Changes to a minibinder against a DUF7673 domain-containing protein

The target is a DUF7673 domain-containing protein from Burkholderiales.

Target sequence: MDDTSDVGRVIDAFFLYTQRATPATEKGAQALDRLLRLAEHHDSGQVARVAGFIASVHDGATFRWDPFELRMLDVEISDDMLACLDALRWGRHDLHRLVPDGERRVLQVLRAWGLVPTAARPDAGGPR

Starting binder sequence: SRLAEKFLRMFLAAETDEDVERLVREIAREVGVVPNEPIKRYIRALFRAYQREKGSWSGRDFERFKERALKFFEQVVKELQ

Predicted structure:
């Protein structure tokens, strides 16, 4: 049996997953917690972009996010957004489930920033 | 480990998808944590690939598989902690 067999590829893919997905999920949950704290406690144009991002990672079907917004943010904030995205691509958990009181906090942030679904969803992903 | 050896024995004895689901439940019982969907998918994928390929394996191939599968189950246990 060589290492390119389907059995070998499944085993290799599992170990890659454990090397990448677990720490990315932990880092992404911590990043989401930091972004939630910003959105809960601050009222600035930059933090409005953070709230929009939080909405999109919670409900991407309703809330579209524009990746060019990364250029409009402090590096620390954009790093946290990238960490959330890295965690999401591995699909290990919904991130809000790994953050203390995450669903309630996300929904409260959405309400506070006026990001609620209506008959027509808000335009959160404005063009660049 | 002793848990990983048990799970490997159950895996090798499995013949159907239901046997694999029984293995997943036994992992949850022994470790105390239910495997997440990615881990369950990898166990199922390994079973399907093993069933498809084992018929063409030499004894040396099978022994190499058992060595790697033991490490796979050792890591499954580790991931659930």
């Amino acid at each position: 049996m060589d290492d390119t067999s389907d059995v070998g590829r499944v085993i290799d893919a599992f170990f890659l997953y454990t090397q990448r997905a677990t720490p990315a999920t932990e880092k992404g949950a911590q990043a989401l917690d930091r972004l939630l704290r910003l959105a809960e406690h601050h009222d600035s144009g930059q933090v409005a972009r953070v709230a929009g991002f939080i909405a999109s990672v919670h409900d991407g079907a309703t809330f579209r996010w524009d990746p060019f917004e990364l250029r409009m943010l402090d590096v620390e904030i954009s790093d946290d957004m990238l960490a959330c995205l890295d965690a999401l691509r591995w699909g290990r958990h919904d991130l809000h489930r790994l953050v203390p009181d995450g669903e309630r906090r996300v929904l409260q942030v959405l309400r506070a920033w006026g990001l609620v679904p209506t008959a027509a969803r808000p335009d959160a992903g404005g063009p660049r | 480990s002793r848990l990983a050896e048990k799970f490997l024995r159950m895996f090798l004895a499995a013949e159907t998808d239901e046997d694999v689901e029984r293995l997943v439940r036994e992992i949850a019982r022994e470790v105390g944590v239910v495997p997440n969907e990615p881990i369950k998918r990898y166990i199922r994928a390994l079973f399907r690939a093993y069933q498809r390929e084992k018929g063409s394996w030499s004894g040396r191939d099978f022994e190499r598989f058992k060595e790697r599968a033991l490490k796979f189950f050792e890591q499954v246990v580790k991931e659930l902690q």

All structures and binding changes described here are computed predictions, not measurements.

The first candidate has alanine in place of Val33, a binder loop residue with no steady target contact. It is predicted to bind about as well as the starting design, the running best at this point. Alanine makes no steady contact either, which probably explains the indifference.

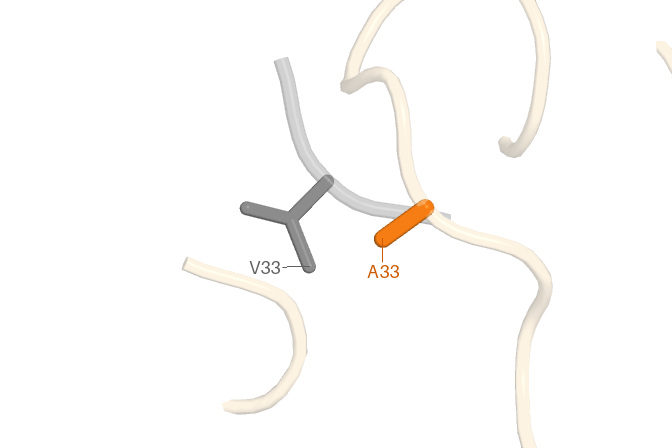
Alanine in place of Val33, with no target residue near enough to draw; close-ups show old side chains in gray, new ones in orange and target residues in blue. Each close-up shows one of several predicted models, with close polar atoms joined by dashes; only those that persist from model to model count as bonds in the text.

Glycine in place of Gln75 removes a helix 4 side chain that lies against the target's Phe14, Phe15 and Thr18. Predicted affinity holds steady. Glycine only grazes the two phenylalanines, suggesting that the glutamine side chain contributes little.

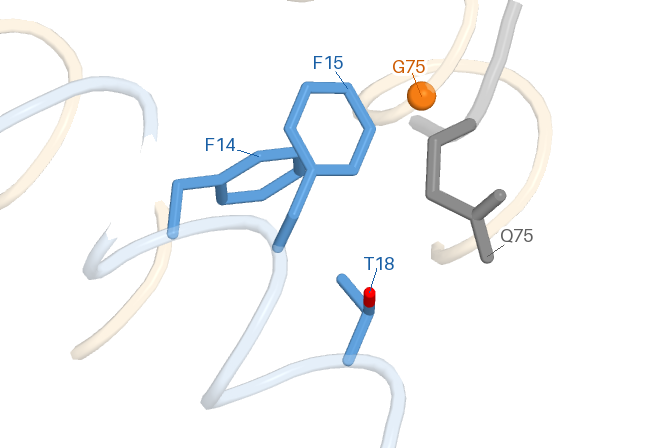
Glycine in place of Gln75, with target Phe14, Phe15 and Thr18.

Glutamine in place of Glu53 neutralizes a helix 3 residue that touches target Ser5, Asp6 and Val7, hydrogen-bonding to the backbone of the latter two despite sharing Asp6's negative charge. The change leaves the modelled stability essentially unchanged. Glutamine bonds to the backbone of target Asp3 and Val7, while binder Arg68 loses its salt bridge to Asp3, so gains and losses may cancel.

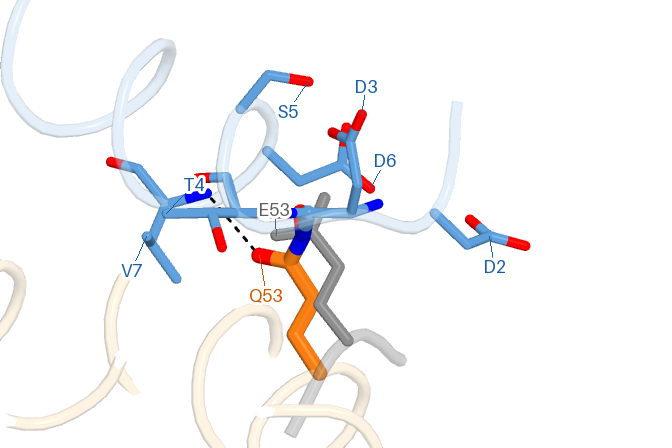
Glutamine in place of Glu53, with target Asp2 through Val7.

Proline in place of Glu79, in helix 4, replaces a residue that touches target Thr18, hydrogen-bonds to Thr22 and forms a salt bridge with Arg92. The modelled complex appears more stable, and this candidate becomes the running best. Proline has no steady target contact here, but binder Asn36 now bonds to the backbone of target Gly91, and the backbone of binder Gln75 bonds to Arg92. The benefit may be indirect, through a better fit against this target loop.

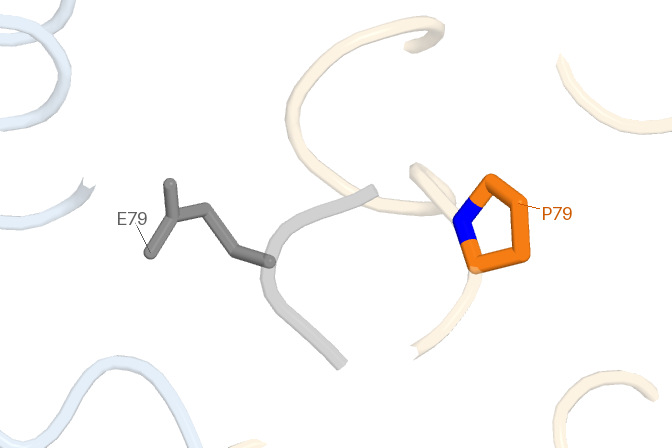
Proline in place of Glu79, with the old binder laid onto the new pose and no target residue near enough to draw.

Threonine in place of Glu53 shortens the side chain that bonds to the backbone of target Asp6 and Val7. This candidate is predicted to bind more weakly than the running best. Threonine keeps only a contact with Asp6. The lost bonds need not be the cause, since a side chain branched so near the backbone also tends to suit a helix poorly.

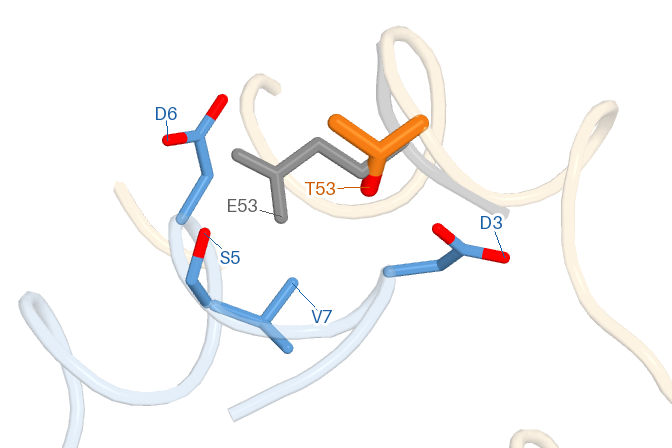
Threonine in place of Glu53, with target Asp3, Ser5, Asp6 and Val7.

Serine in place of Gln75 shrinks a residue that now touches target Phe14 and Phe15 and bonds to Arg92 through its backbone. Computed affinity stays about the same. Serine preserves these interactions, consistent with a position that needs no long side chain.

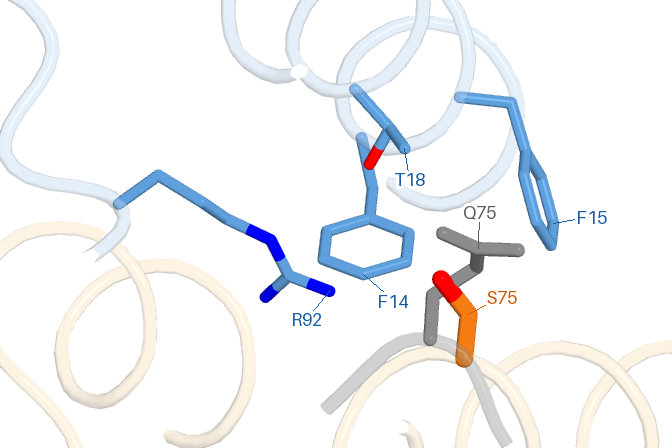
Serine in place of Gln75, with target Phe14, Phe15, Thr18 and Arg92.

Tryptophan in place of Tyr42 enlarges a helix 3 aromatic that rests on target Ala13, Phe14 and Tyr17. The change is predicted to stabilize the complex and is carried forward. Tryptophan retains those partners and also reaches Val10, so its broader ring probably covers this hydrophobic face more fully. Elsewhere, binder Asn36 gains a hydrogen bond to target Asp94, and binder Glu37 meets target Pro127 and Arg128.

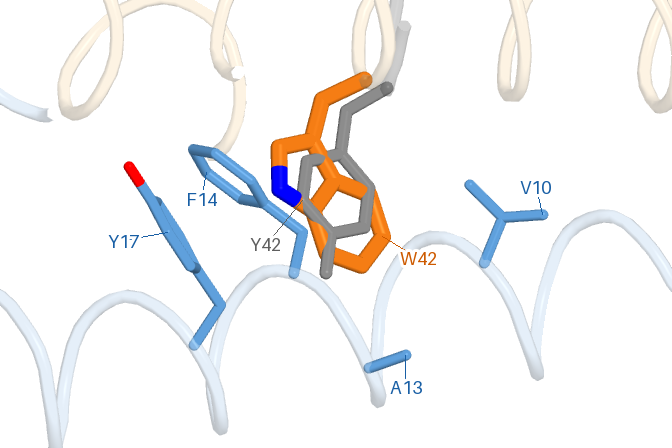
Tryptophan in place of Tyr42, with target Val10, Ala13, Phe14 and Tyr17.

Lysine in place of Ala69 puts a long, charged side chain in helix 4, where alanine just brushes target Ile11. The modelled complex appears much less stable than the running best. Lysine finds no steady target partner, and binder Glu37 and Pro38 lose contacts. These losses do not readily explain so large a drop; lysine may fit poorly within the binder's own packing.

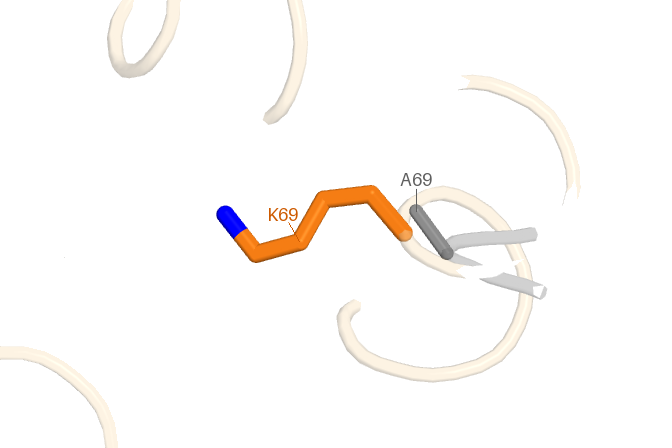
Lysine in place of Ala69, with no target residue near enough to draw.

Threonine in place of Asn36 alters a loop residue that hydrogen-bonds to target Asp94 and the backbone of Gly91. This candidate is a stronger predicted binder and becomes the running best. Threonine keeps the Gly91 bond and nestles against Gly91 and His93. That close fit appears to outweigh losing the Asp94 bond and binder Glu37's contacts.

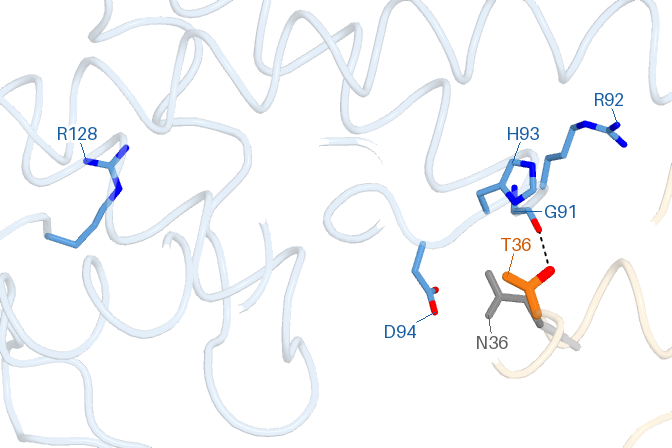
Threonine in place of Asn36, with target Gly91 through Asp94 and Arg128.

Leucine in place of Glu53 removes both the charge beside target Asp6 and the bonds to the Asp6 and Val7 backbone. Predicted affinity is about unchanged. Leucine touches only Val7; this hydrophobic contact and relief from charge repulsion may offset the missing bonds.

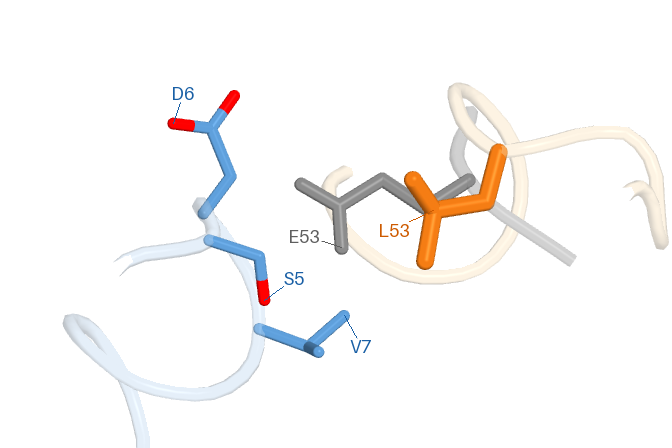
Leucine in place of Glu53, with target Ser5, Asp6 and Val7.

Alanine in place of Val33 is tried again, now that the valine touches target Arg97. The change leaves the computed stability much as it was. Alanine also reaches Arg97, so the extra bulk of valine seems dispensable.

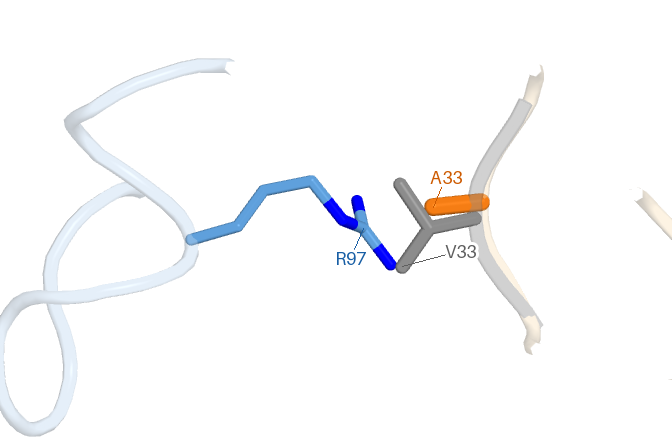
Alanine in place of Val33, with target Arg97.

Serine in place of Glu53 puts a small polar group where glutamate engages target Ser5, Asp6 and Val7. The modelled complex appears as stable as the running best. Serine scarcely reaches Asp6 and Val7, while binder Trp57 moves from target Met1 to Asp3 and Thr4. Glutamate's bonds thus seem dispensable, and the contacts do not explain why threonine alone fares worse.

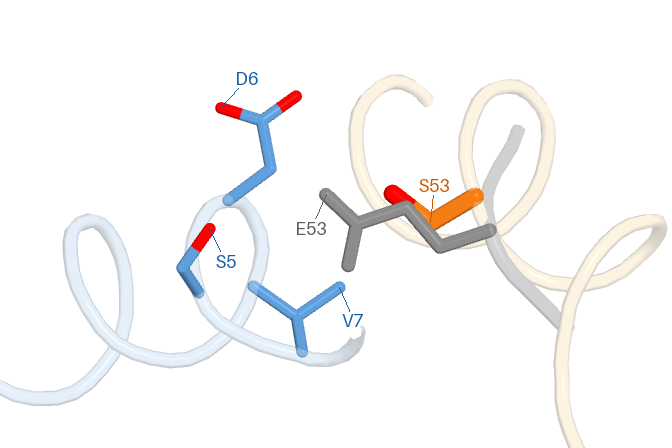
Serine in place of Glu53, with target Ser5, Asp6 and Val7.

Histidine in place of Leu80 changes a helix 4 residue that leans on target His93. This candidate is no different from the running best in predicted binding. Histidine keeps the contact, which apparently accepts either an aliphatic side chain or a polar ring.

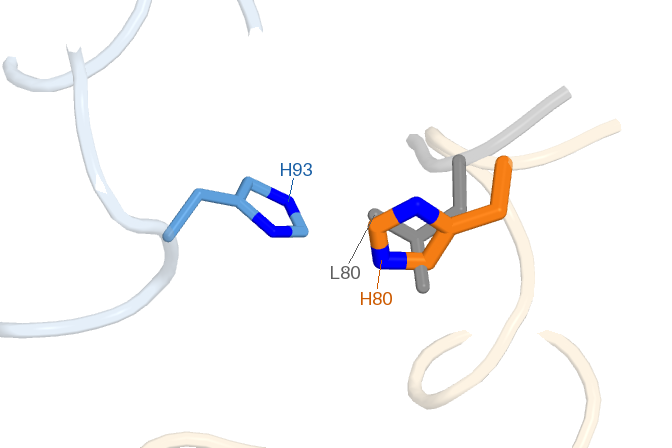
Histidine in place of Leu80, with target His93.

Alanine in place of Pro79 removes a ring that by now sits against target Arg92 and His93. Predicted affinity goes down. Alanine touches Arg92 and bonds to His93 through its backbone, but binder Gln75 loses its hydrogen bonds to Arg92 and binder Leu80 leaves His93. Alanine may be too small to keep this end of the helix seated on the target loop.

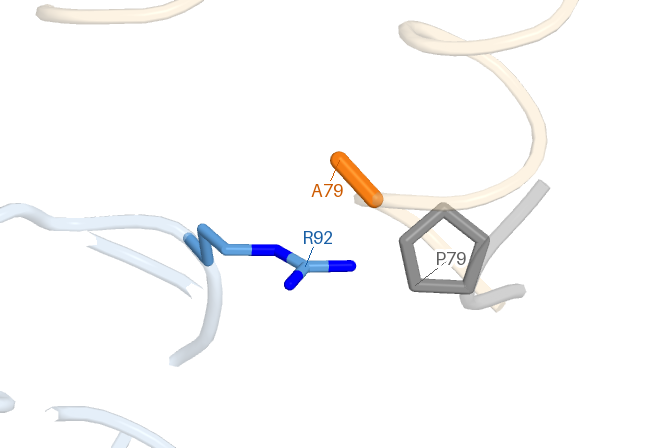
Alanine in place of Pro79, with the old binder laid onto the new pose and target Arg92 drawn.

Isoleucine in place of Phe72 removes a helix 4 aromatic ring that contacts target Phe14. The change is predicted to destabilize the complex greatly. Isoleucine touches target Ile11, Phe14 and Phe15, while binder Arg64 loses its salt bridge to target Asp3 and binder Gln75 leaves Phe15. Wider contact does not mean better fit: the flat ring probably matches Phe14, or supports the binder's core, as a branched side chain cannot.

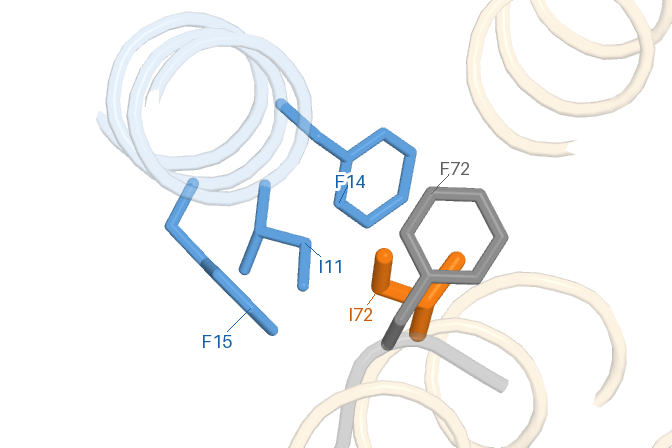
Isoleucine in place of Phe72, with target Ile11, Phe14 and Phe15.

Glutamate in place of Thr36 lengthens and charges the residue that bonds to target Gly91 and touches His93. The modelled complex appears less stable than the running best. Glutamate makes no steady contact, although binder Val33 and Pro35 gain some with the same target loop. The lost Gly91 bond is a likely cause, and nearby Asp94 may repel the new charge.

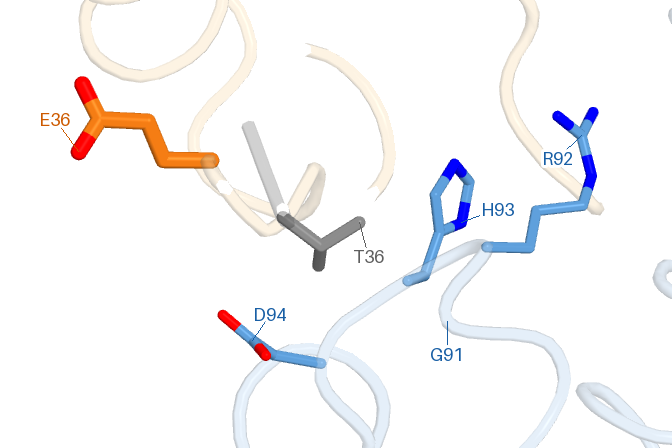
Glutamate in place of Thr36, with target Gly91 through Asp94.

Lysine in place of Ala49 extends a helix 3 residue that touches target Asp6 and Val7. This candidate is expected to bind about as well as the running best. Lysine also reaches target Val10 but forms no salt bridge with Asp6, suggesting room for a longer side chain without any reward for its charge.

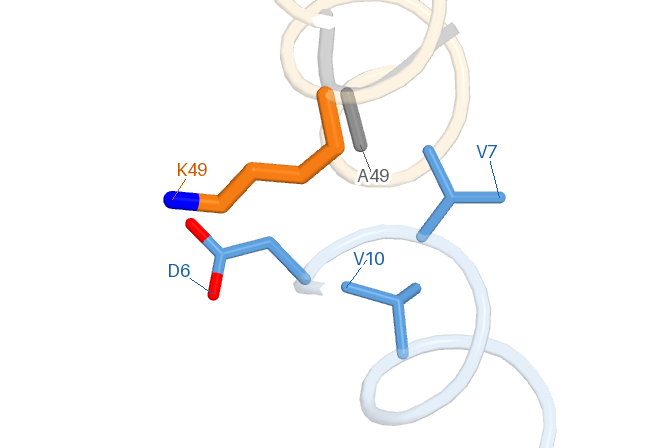
Lysine in place of Ala49, with target Asp6, Val7 and Val10.

Leucine in place of Pro79 puts a larger hydrophobic group where proline meets target Arg92 and His93. Computed affinity holds steady. Leucine touches target Phe14, Thr18 and Arg92, and its backbone bonds to Arg92 and His93. Given the result with alanine, nonpolar bulk may matter more here than proline's ring itself.

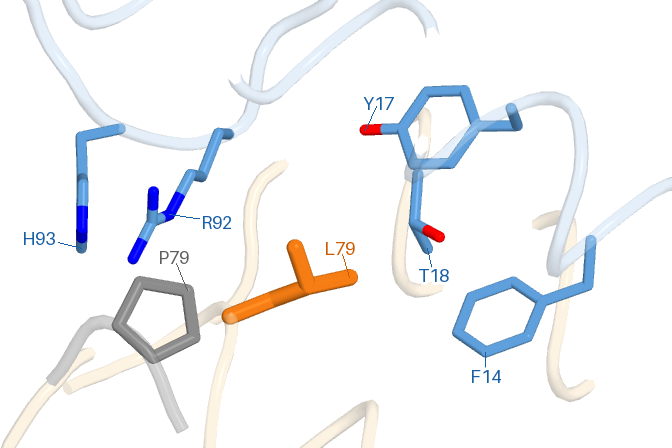
Leucine in place of Pro79, with target Phe14, Tyr17, Thr18, Arg92 and His93.

Glutamine in place of Arg52 removes a helix 3 charge that forms a salt bridge with target Asp6. The change leaves the predicted stability about the same. Glutamine hardly contacts Asp6, so the bridge seems to add little, perhaps because water competes for both charges.

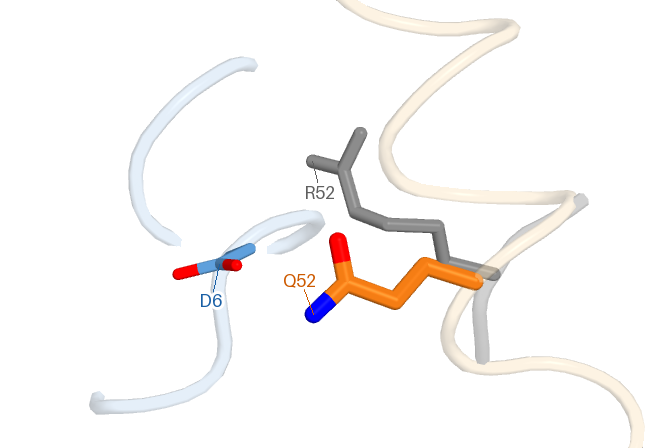
Glutamine in place of Arg52, with target Asp6.

The best design overall carries proline in place of Glu79, tryptophan in place of Tyr42 and threonine in place of Asn36. It is predicted to bind far better than the starting design, and its interface is modelled with confidence.

Final binder sequence: SRLAEKFLRMFLAAETDEDVERLVREIAREVGVVPTEPIKRWIRALFRAYQREKGSWSGRDFERFKERALKFFEQVVKPLQ

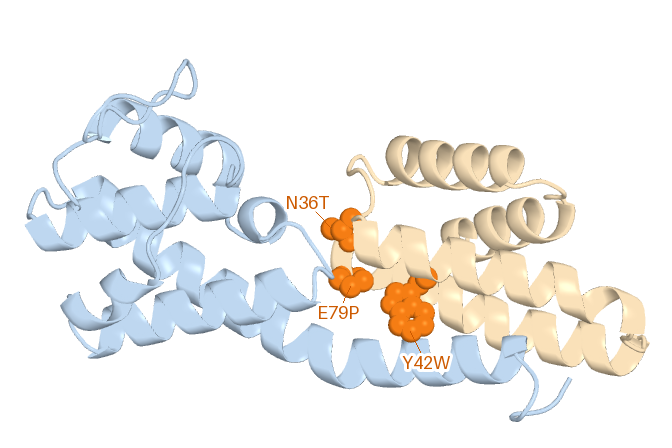
The final complex, with the target in pale blue, the binder in pale orange and side chains that differ from the start as orange spheres.

The predictions favor large aromatics against the target's hydrophobic helix face: tryptophan at binder position 42, covering Val10, Ala13, Phe14 and Tyr17, and phenylalanine at 72, against Phe14. At the target's Gly91 to His93 loop, they favor threonine at 36, compact and able to hydrogen-bond, and a nonpolar residue larger than alanine at 79, either proline or leucine. Binder Leu46, Trp57, Asp61, Arg64, Phe65 and Arg68 also contact the target's N-terminal region, but their preferences are untested.

Binder positions 33, 49, 52, 75 and 80 tolerate the changes tried, and 53 accepts glutamine, leucine or serine, so removing the charge clash with target Asp6 brings no predicted gain. The predictions weigh most heavily against lysine at 69 and isoleucine at 72, and also disfavor glutamate at 36, threonine at 53, and alanine or the original glutamate at 79.